User: How can a small helical binder grip a surface where greasy side chains lie among acidic ones? The target is an acyl carrier protein from Eubacteriales.

Target sequence: MKEKILRLIEEILQVPEGRVTENTLMEELEEWDSVAQVMIIGELESRLGVRVDLEAAMEMRGAGDVLAAAGVSL

Starting 87-residue minibinder: MSARELRRMIRRLRRGLRRNEVILDILEELAEIEGDEEAIAVVRELRARFRAGAEEDEEEDRLLSQLIDFLNRIWFAPVRFRRAARQ

Co-folded model of the target and the binder:
């Protein structure tokens, strides 16, 4: 669940496995631009069945917020 | 943003949209939330082009660039975009 989401983010960002943790912020990675973010949200829905509230998505700052929006604690 | 970076973003966005139509649905909904009629029209035009199998051309690149500008305004033009006035 948490691991699947973190690995999905890494796949879309094209960064090495392990680079994204629950504490990783979007600002820490140039790869995490606006295009990447919308793809992450879309792939969460299409691949994992996770529908993210889009108003909440507009306020995300990093992987922890993505996990929270997907209902994953911590 | 540099022209090289923009071209890279265009290529990645095009590929994502062609592979996953849910992303177009999300873009249209974001544009509706923002009340951005131009962005809504761009998404609808891109959806029509992709469904028709249109070849990539400069017009499609301009449409994709407009979506990137829209996304940057709502997501990263400021790290902090808020709906405060609407709330």
């Amino acid at each position: 669940m948490k691991e699947k989401i973190l690995r999905l983010i890494e796949e879309i960002l094209q960064v090495p496995e392990g680079r994204v943790t629950e504490n990783t912020l979007m600002e820490e990675l140039e790869e995490w631009d606006s295009v990447a973010q919308v793809m992450i949200i879309g792939e969460l829905e299409s691949r994992l069945g996770v529908r993210v509230d889009l108003e909440a998505a507009m306020e995300m700052r990093g992987a922890g917020d993505v996990l929270a929006a997907a209902g994953v604690s911590l | 943003m540099s022209a090289r970076e923009l071209r890279r973003m265009i290529r990645r966005l095009r590929r994502g949209l062609r592979r996953n139509e849910v992303i177009l649905d999300i873009l249209e909904e974001l544009a509706e939330i923002e009340g951005d009629e131009e962005a809504i029209a761009v998404v609808r035009e891109l959806r029509a082009r992709f469904r028709a199998g249109a070849e990539e051309d400069e017009e499609e690149d301009r449409l994709l660039s407009q979506l990137i500008d829209f996304l940057n305004r709502i997501w990263f033009a400021p790290v902090r975009f808020r709906r405060a006035a609407r709330q």

Model: It has to cover nonpolar patches without stranding charges away from water. All structures and outcomes here are model predictions, not experimental results. Each mutant is a set of swaps in the binder, built on and compared with the current lead, the best design so far.

User: Does Asp25→Arg, in helix 2, bind less well than the starting design?

Model: No, it is predicted to bind better, and it becomes the current lead. Asp25 has no lasting target contact, whereas arginine forms a salt bridge with target Glu45, probably helped by its length and positive charge. Binder Arg12 also gains a bridge to target Asp33.

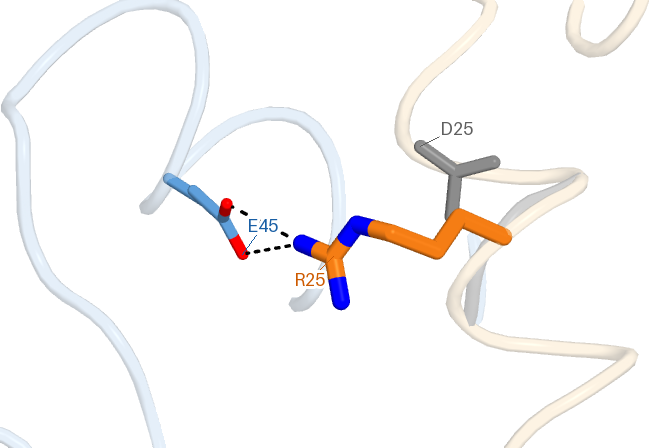
Asp25→Arg beside target Glu45, with the old side chain gray, the new one orange and target residues blue. Throughout, dashed lines are the polar contacts of just the one model drawn; a bond that most other predictions lack is treated as absent in the text.

User: Is Glu34→Ala, also in helix 2, an upgrade?

Model: Yes, a predicted upgrade, and it carries forward. Glu34 rests against target Met58, which alanine only grazes. Arg12 loses its bridge, but binder Leu13, Ile33 and Ile68 gain contact with target Met39, Leu54 and Val35, respectively. Removing a charge beside methionine may let the nonpolar surfaces settle together.

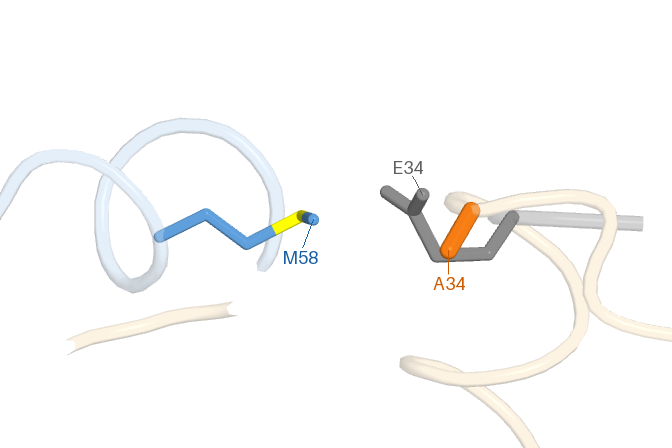
Glu34→Ala beside target Met58.

User: Do Val22→Asn, Ile26→Met and Asn72→Phe together gain binding?

Model: No, they are predicted to lose a great deal. Position 22 loosens its contact with target Glu45. Met26 keeps target Ile41 but trades Leu54 for Gly42, and phenylalanine cannot make Asn72's hydrogen bond to target Ser34. Any of these could contribute.

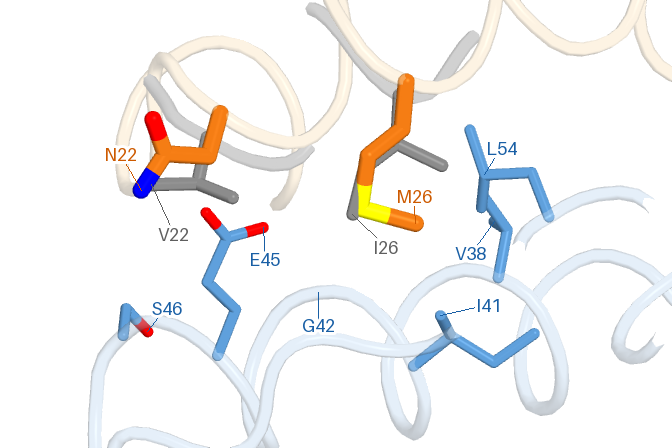
Ile26→Met and Val22→Asn near target Ile41, Gly42, Glu45 and Leu54.

User: With Arg25→Tyr, Ile68→Leu and Arg82→Asp, would the binder hold on more firmly?

Model: No, far less firmly in the prediction. Tyrosine gives up the bridge to target Glu45, and in helix 4, Leu68 only brushes the target Val35 that isoleucine lies against. Neither residue at 82 has a stable contact. The lost bridge is a plausible cause, though it isn't isolated.

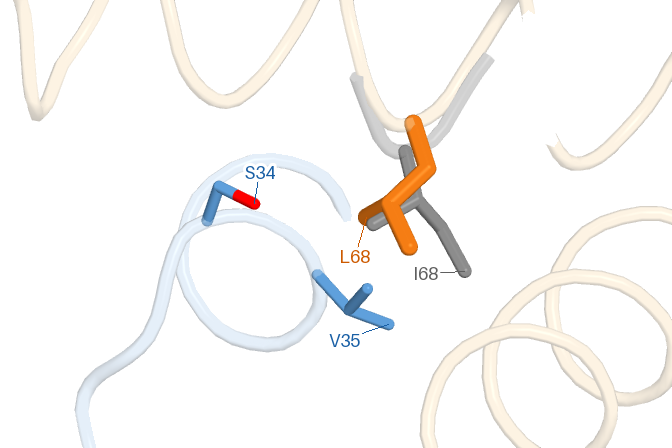
Ile68→Leu near target Ser34 and Val35.

User: Rank the mutant with Arg8→Asp, Leu27→Ile and Asp69→Arg against the current lead.

Model: The mutant is predicted to be stronger, so all three swaps are kept. Ile27 touches target Val38 just as leucine does. Position 8 loses a faint contact with target Asp33, and 69 stays out of contact. Binder Arg12 exchanges a hydrogen bond to target Ile12's backbone for the Asp33 bridge and contact with Val35, while Arg25 is no longer close to the target's like-charged Arg51. These indirect shifts may help, but no single swap can be credited.

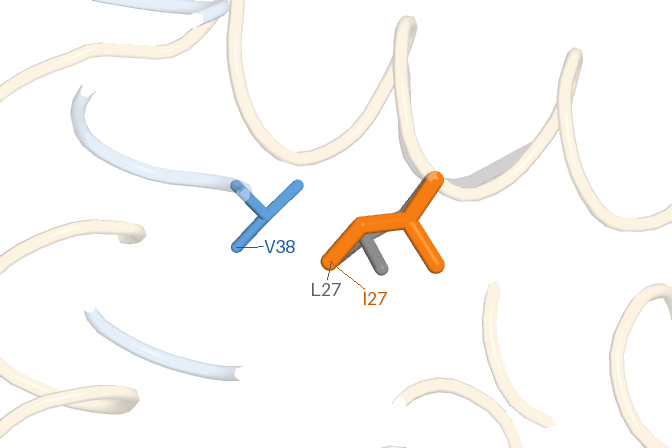
Leu27→Ile beside target Val38.

User: Does the mutant with Leu30→Tyr, Leu71→Gly and Phe76→Lys bind less well?

Model: Yes, it is predicted to bind less well. Tyr30 leaves target Met58 for Val52, Asp53, Leu54 and Ala57, hydrogen-bonding to the Val52 backbone. Gly71 loses target Val38, and Lys76 loses Met26, Asp33 and Ser34. Binder Ile26 and Glu29 also part from target Leu54. Tyrosine's new contacts apparently cannot offset all this.

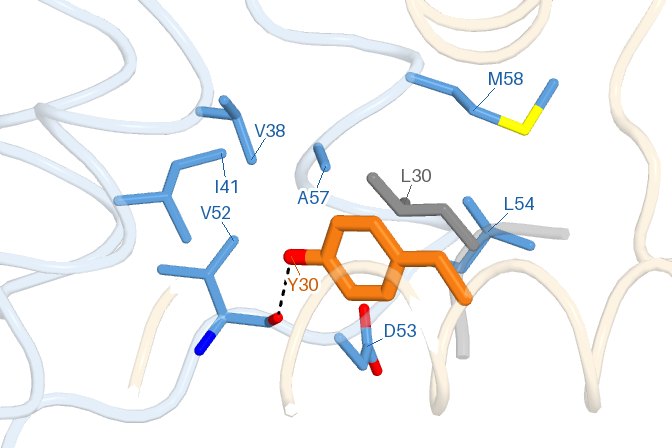
Leu30→Tyr near target Val52, Asp53, Leu54, Ala57 and Met58.

User: Is Asn20→Glu, in the loop after helix 1, an upgrade?

Model: No, more of a predicted sidegrade, so the current lead stays. Asparagine hydrogen-bonds to target Glu43 and Ser46. Glutamate keeps the Ser46 bond but puts a negative charge near Glu43, a repulsion that surrounding water may soften.

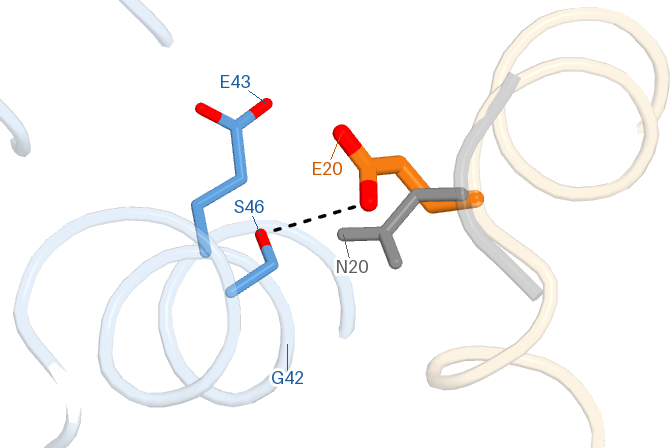
Asn20→Glu near target Glu43 and Ser46.

User: Should Leu13→Phe, in helix 1, count as gaining binding?

Model: No, its computed effect is neutral. Both side chains lie against target Val35, while binder Arg12 slips off it. The larger ring finds no new partner, which may be why it adds nothing.

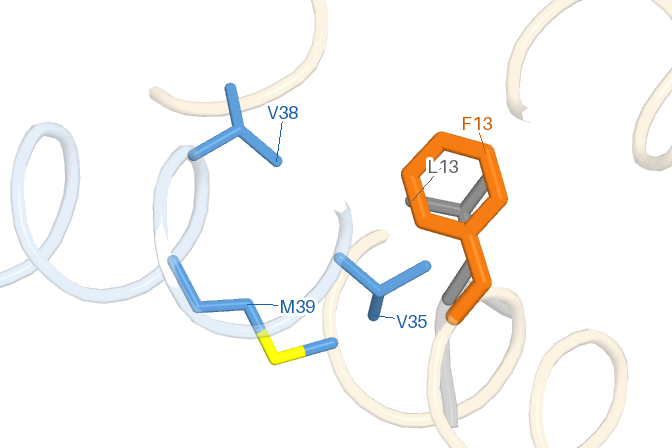
Leu13→Phe near target Val35, Val38 and Met39.

User: Would Val22→His give a firmer hold?

Model: No, the predicted hold is about as firm as before. Valine leans on target Glu45; histidine also hydrogen-bonds to it and reaches Ser46. A bond to an exposed carboxylate may merely replace one with water.

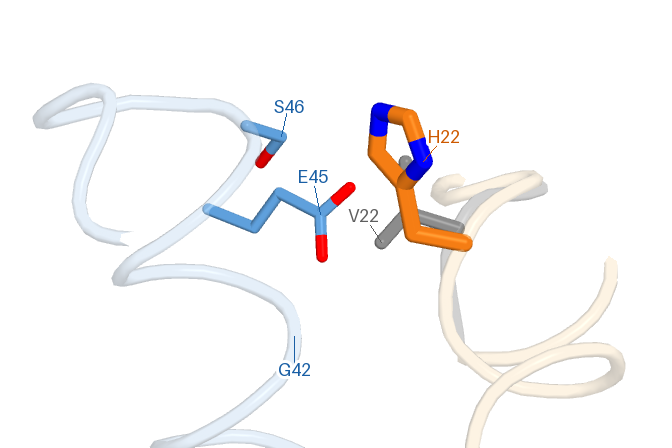
Val22→His near target Glu45 and Ser46.

User: Which is stronger, the current lead or the mutant with Ile26→Met, Leu30→Ile and Leu71→Trp?

Model: The current lead, by a wide predicted margin. Met26 again trades target Leu54 for Gly42, and position 30 moves from target Met58 to Leu54. Trp71 keeps target Val38 and bonds to the Ser34 backbone, but the binder shifts its seating, and its Ile33 loses target Leu54 and Glu55. Together, these side chains may fit the surface poorly despite being hydrophobic.

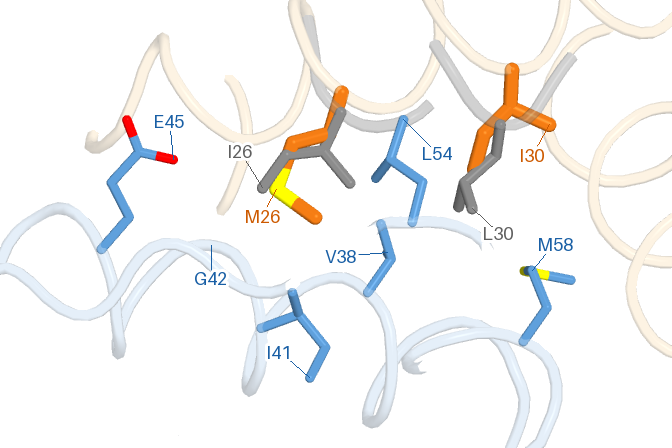
Ile26→Met and Leu30→Ile near target Ile41, Gly42, Leu54 and Met58.

User: Does Asn72→Asp bind less well?

Model: No, it is predicted to bind just as well. Both residues hydrogen-bond to target Ser34, probably because each offers its hydroxyl an oxygen at a similar reach.

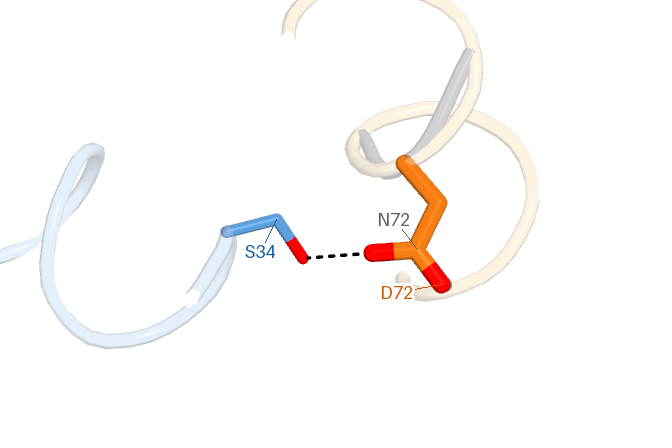
Asn72→Asp beside target Ser34.

User: Are Arg15→Val, Gly16→Ala and Phe76→Ala an upgrade?

Model: No, they amount to a predicted sidegrade. Position 15 has no lasting contact either way, and Ala16 meets target Met39, which glycine only skims. Ala76 gives up the ring's contacts with target Met26, Asp33 and Ser34. Either that ring matters little or the other swaps compensate.

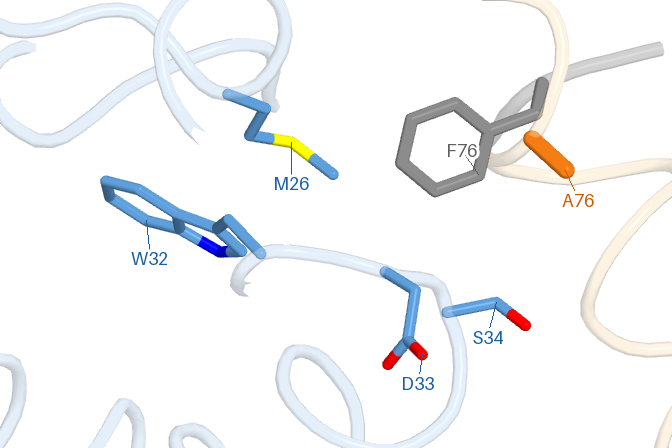
Phe76→Ala near target Met26, Asp33 and Ser34.

User: Does the mutant with Arg25→Asn, Ile26→Met and Trp75→Glu gain binding?

Model: No, it is predicted to lose binding. Asn25 drops the bridge to target Glu45, and Met26 again leaves Leu54. Trp75 spreads across target Met26, Ser34, Gln37, Val38 and Ile41 and bonds to the Ala57 backbone, whereas glutamate only grazes Met58. A charged group seems a poor cover for that largely nonpolar patch, although the swaps cannot be separated.

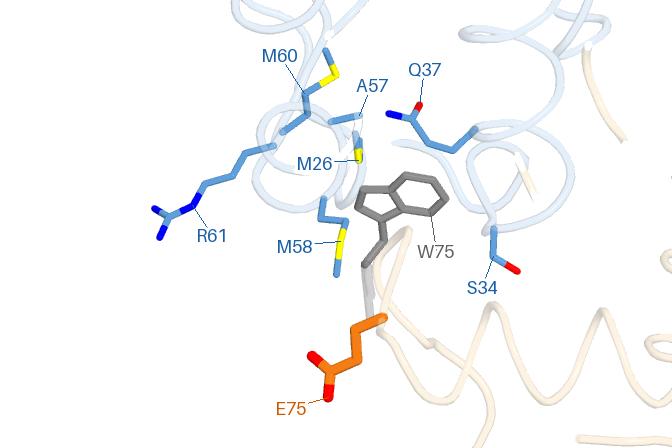
Trp75→Glu near target Met26, Ser34, Gln37, Ala57 and Met58.

User: Would Arg19→Glu, Val22→Ala and Ile68→Val hold the target more firmly?

Model: No, about as firmly, by prediction. Position 19 stays out of contact. The smaller side chains at 22 and 68 loosen their touch on target Glu45 and Val35, respectively, suggesting that neither contact bears much load.

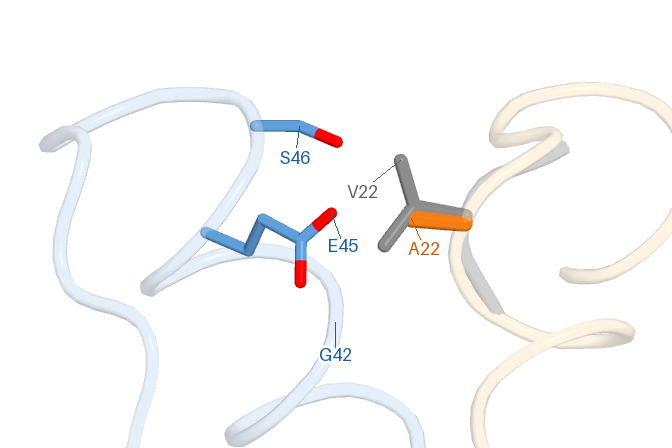
Val22→Ala near target Gly42, Glu45 and Ser46.

User: Rank Met9→Phe, Leu13→Gln and Ile23→Arg, taken together, against the current lead.

Model: The current lead is predicted to bind far more strongly. Phe9 loses target Val35 and hardly reaches Asp33, while Gln13 sets a polar side chain against Val35. Arg23 keeps target Val38 and Met39 and adds a bridge to Glu43, but binder Arg12 loses its own bridge and Asn20 its bond to Glu43. Putting polar groups on a greasy surface may cost more than the new bridge returns.

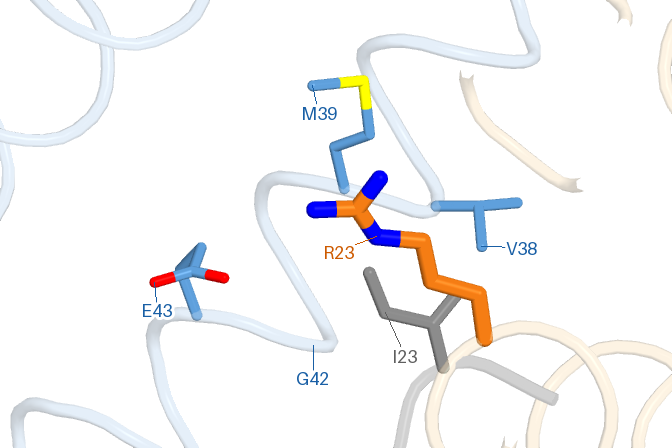
Ile23→Arg near target Val38, Met39 and Glu43.

User: Does Leu71→Asn bind less well?

Model: No, just as well in the model. Asparagine retains leucine's contact with target Val38 and hydrogen-bonds to the side chain and backbone of Ser34. Those bonds may balance the contacts binder Ile33 loses with target Leu54 and Met58.

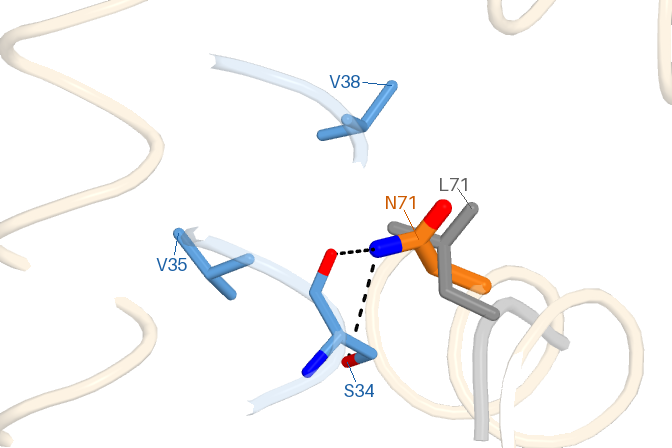
Leu71→Asn near target Ser34 and Val38.

User: Is Gly16→Asp an upgrade?

Model: No, it is a predicted sidegrade. Aspartate rests against target Met39, which glycine scarcely reaches, while binder Ile68 loses target Val35. The contacts don't explain why a charge is tolerated here.

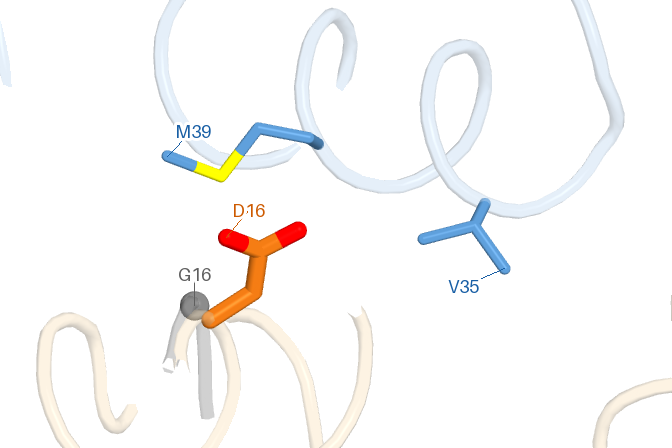
Gly16→Asp near target Val35 and Met39.

User: Do Ile33→Arg, Trp75→Phe and Phe76→Ser gain binding?

Model: No, predicted binding is about unchanged. Arg33 trades isoleucine's contacts with target Leu54 and Met58 for a salt bridge to Glu55. Phe75 loses target Met26, Ile41 and the Ala57 bond, but covers Ser34, Gln37, Val38 and Met58. Ser76 loses touch with the target. A smaller ring may suffice at 75, at least alongside these swaps.

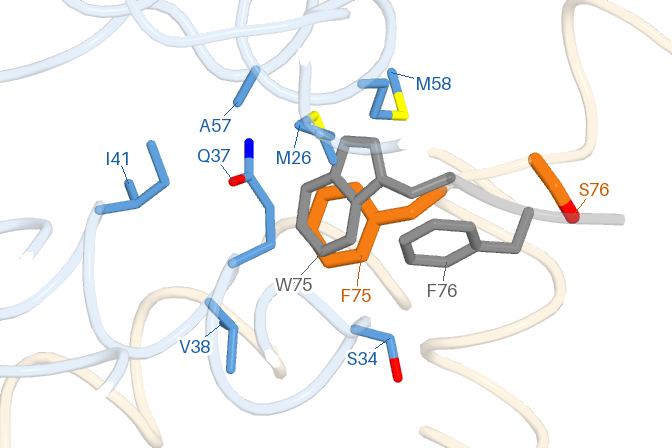
Trp75→Phe and Phe76→Ser near target Met26, Ser34, Gln37, Val38 and Met58.

User: Which design is best overall?

Model: The one carrying Arg8→Asp, Asp25→Arg, Leu27→Ile, Glu34→Ala and Asp69→Arg. It is predicted to bind far better than the start, with a confidently modelled interface.

Final sequence: MSARELRDMIRRLRRGLRRNEVILRIIEELAEIAGDEEAIAVVRELRARFRAGAEEDEEEDRLLSQLIRFLNRIWFAPVRFRRAARQ

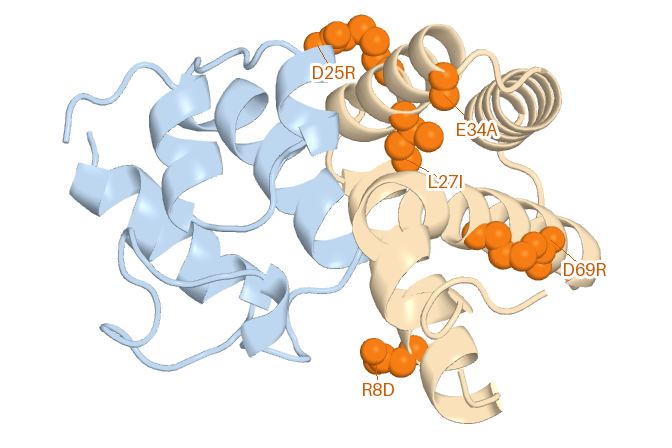
The final complex, with the target pale blue, the binder pale orange and side chains that differ from the start as orange spheres.

User: What does this target want from a binder?

Model: The predictions favor a nonpolar center with charged partners around it. Binder Met9 and Leu13 cover target Val35, Ile23 and Ile27 meet Val38, Ile26 spans Ile41 and Leu54, and Leu30 meets Met58. An aromatic ring at 75 covers target Gln37 and Val38.

The best-supported choices, each tested alone, are arginine at 25, facing target Glu45, and alanine instead of glutamate at 34, beside Met58. Binder Arg12 pairs with target Asp33, and either asparagine or aspartate at 72 bonds to Ser34. Positions 16, 20, 22, 71 and 76 accept some substitutions with no predicted gain.

The predictions disfavor combinations that remove Arg25, put methionine at 26, place glutamate at 75, or bring polar side chains to 13 and 23. Each warning comes from grouped swaps, so individual blame is uncertain. An extra hydrogen bond or salt bridge does not by itself ensure stronger predicted binding.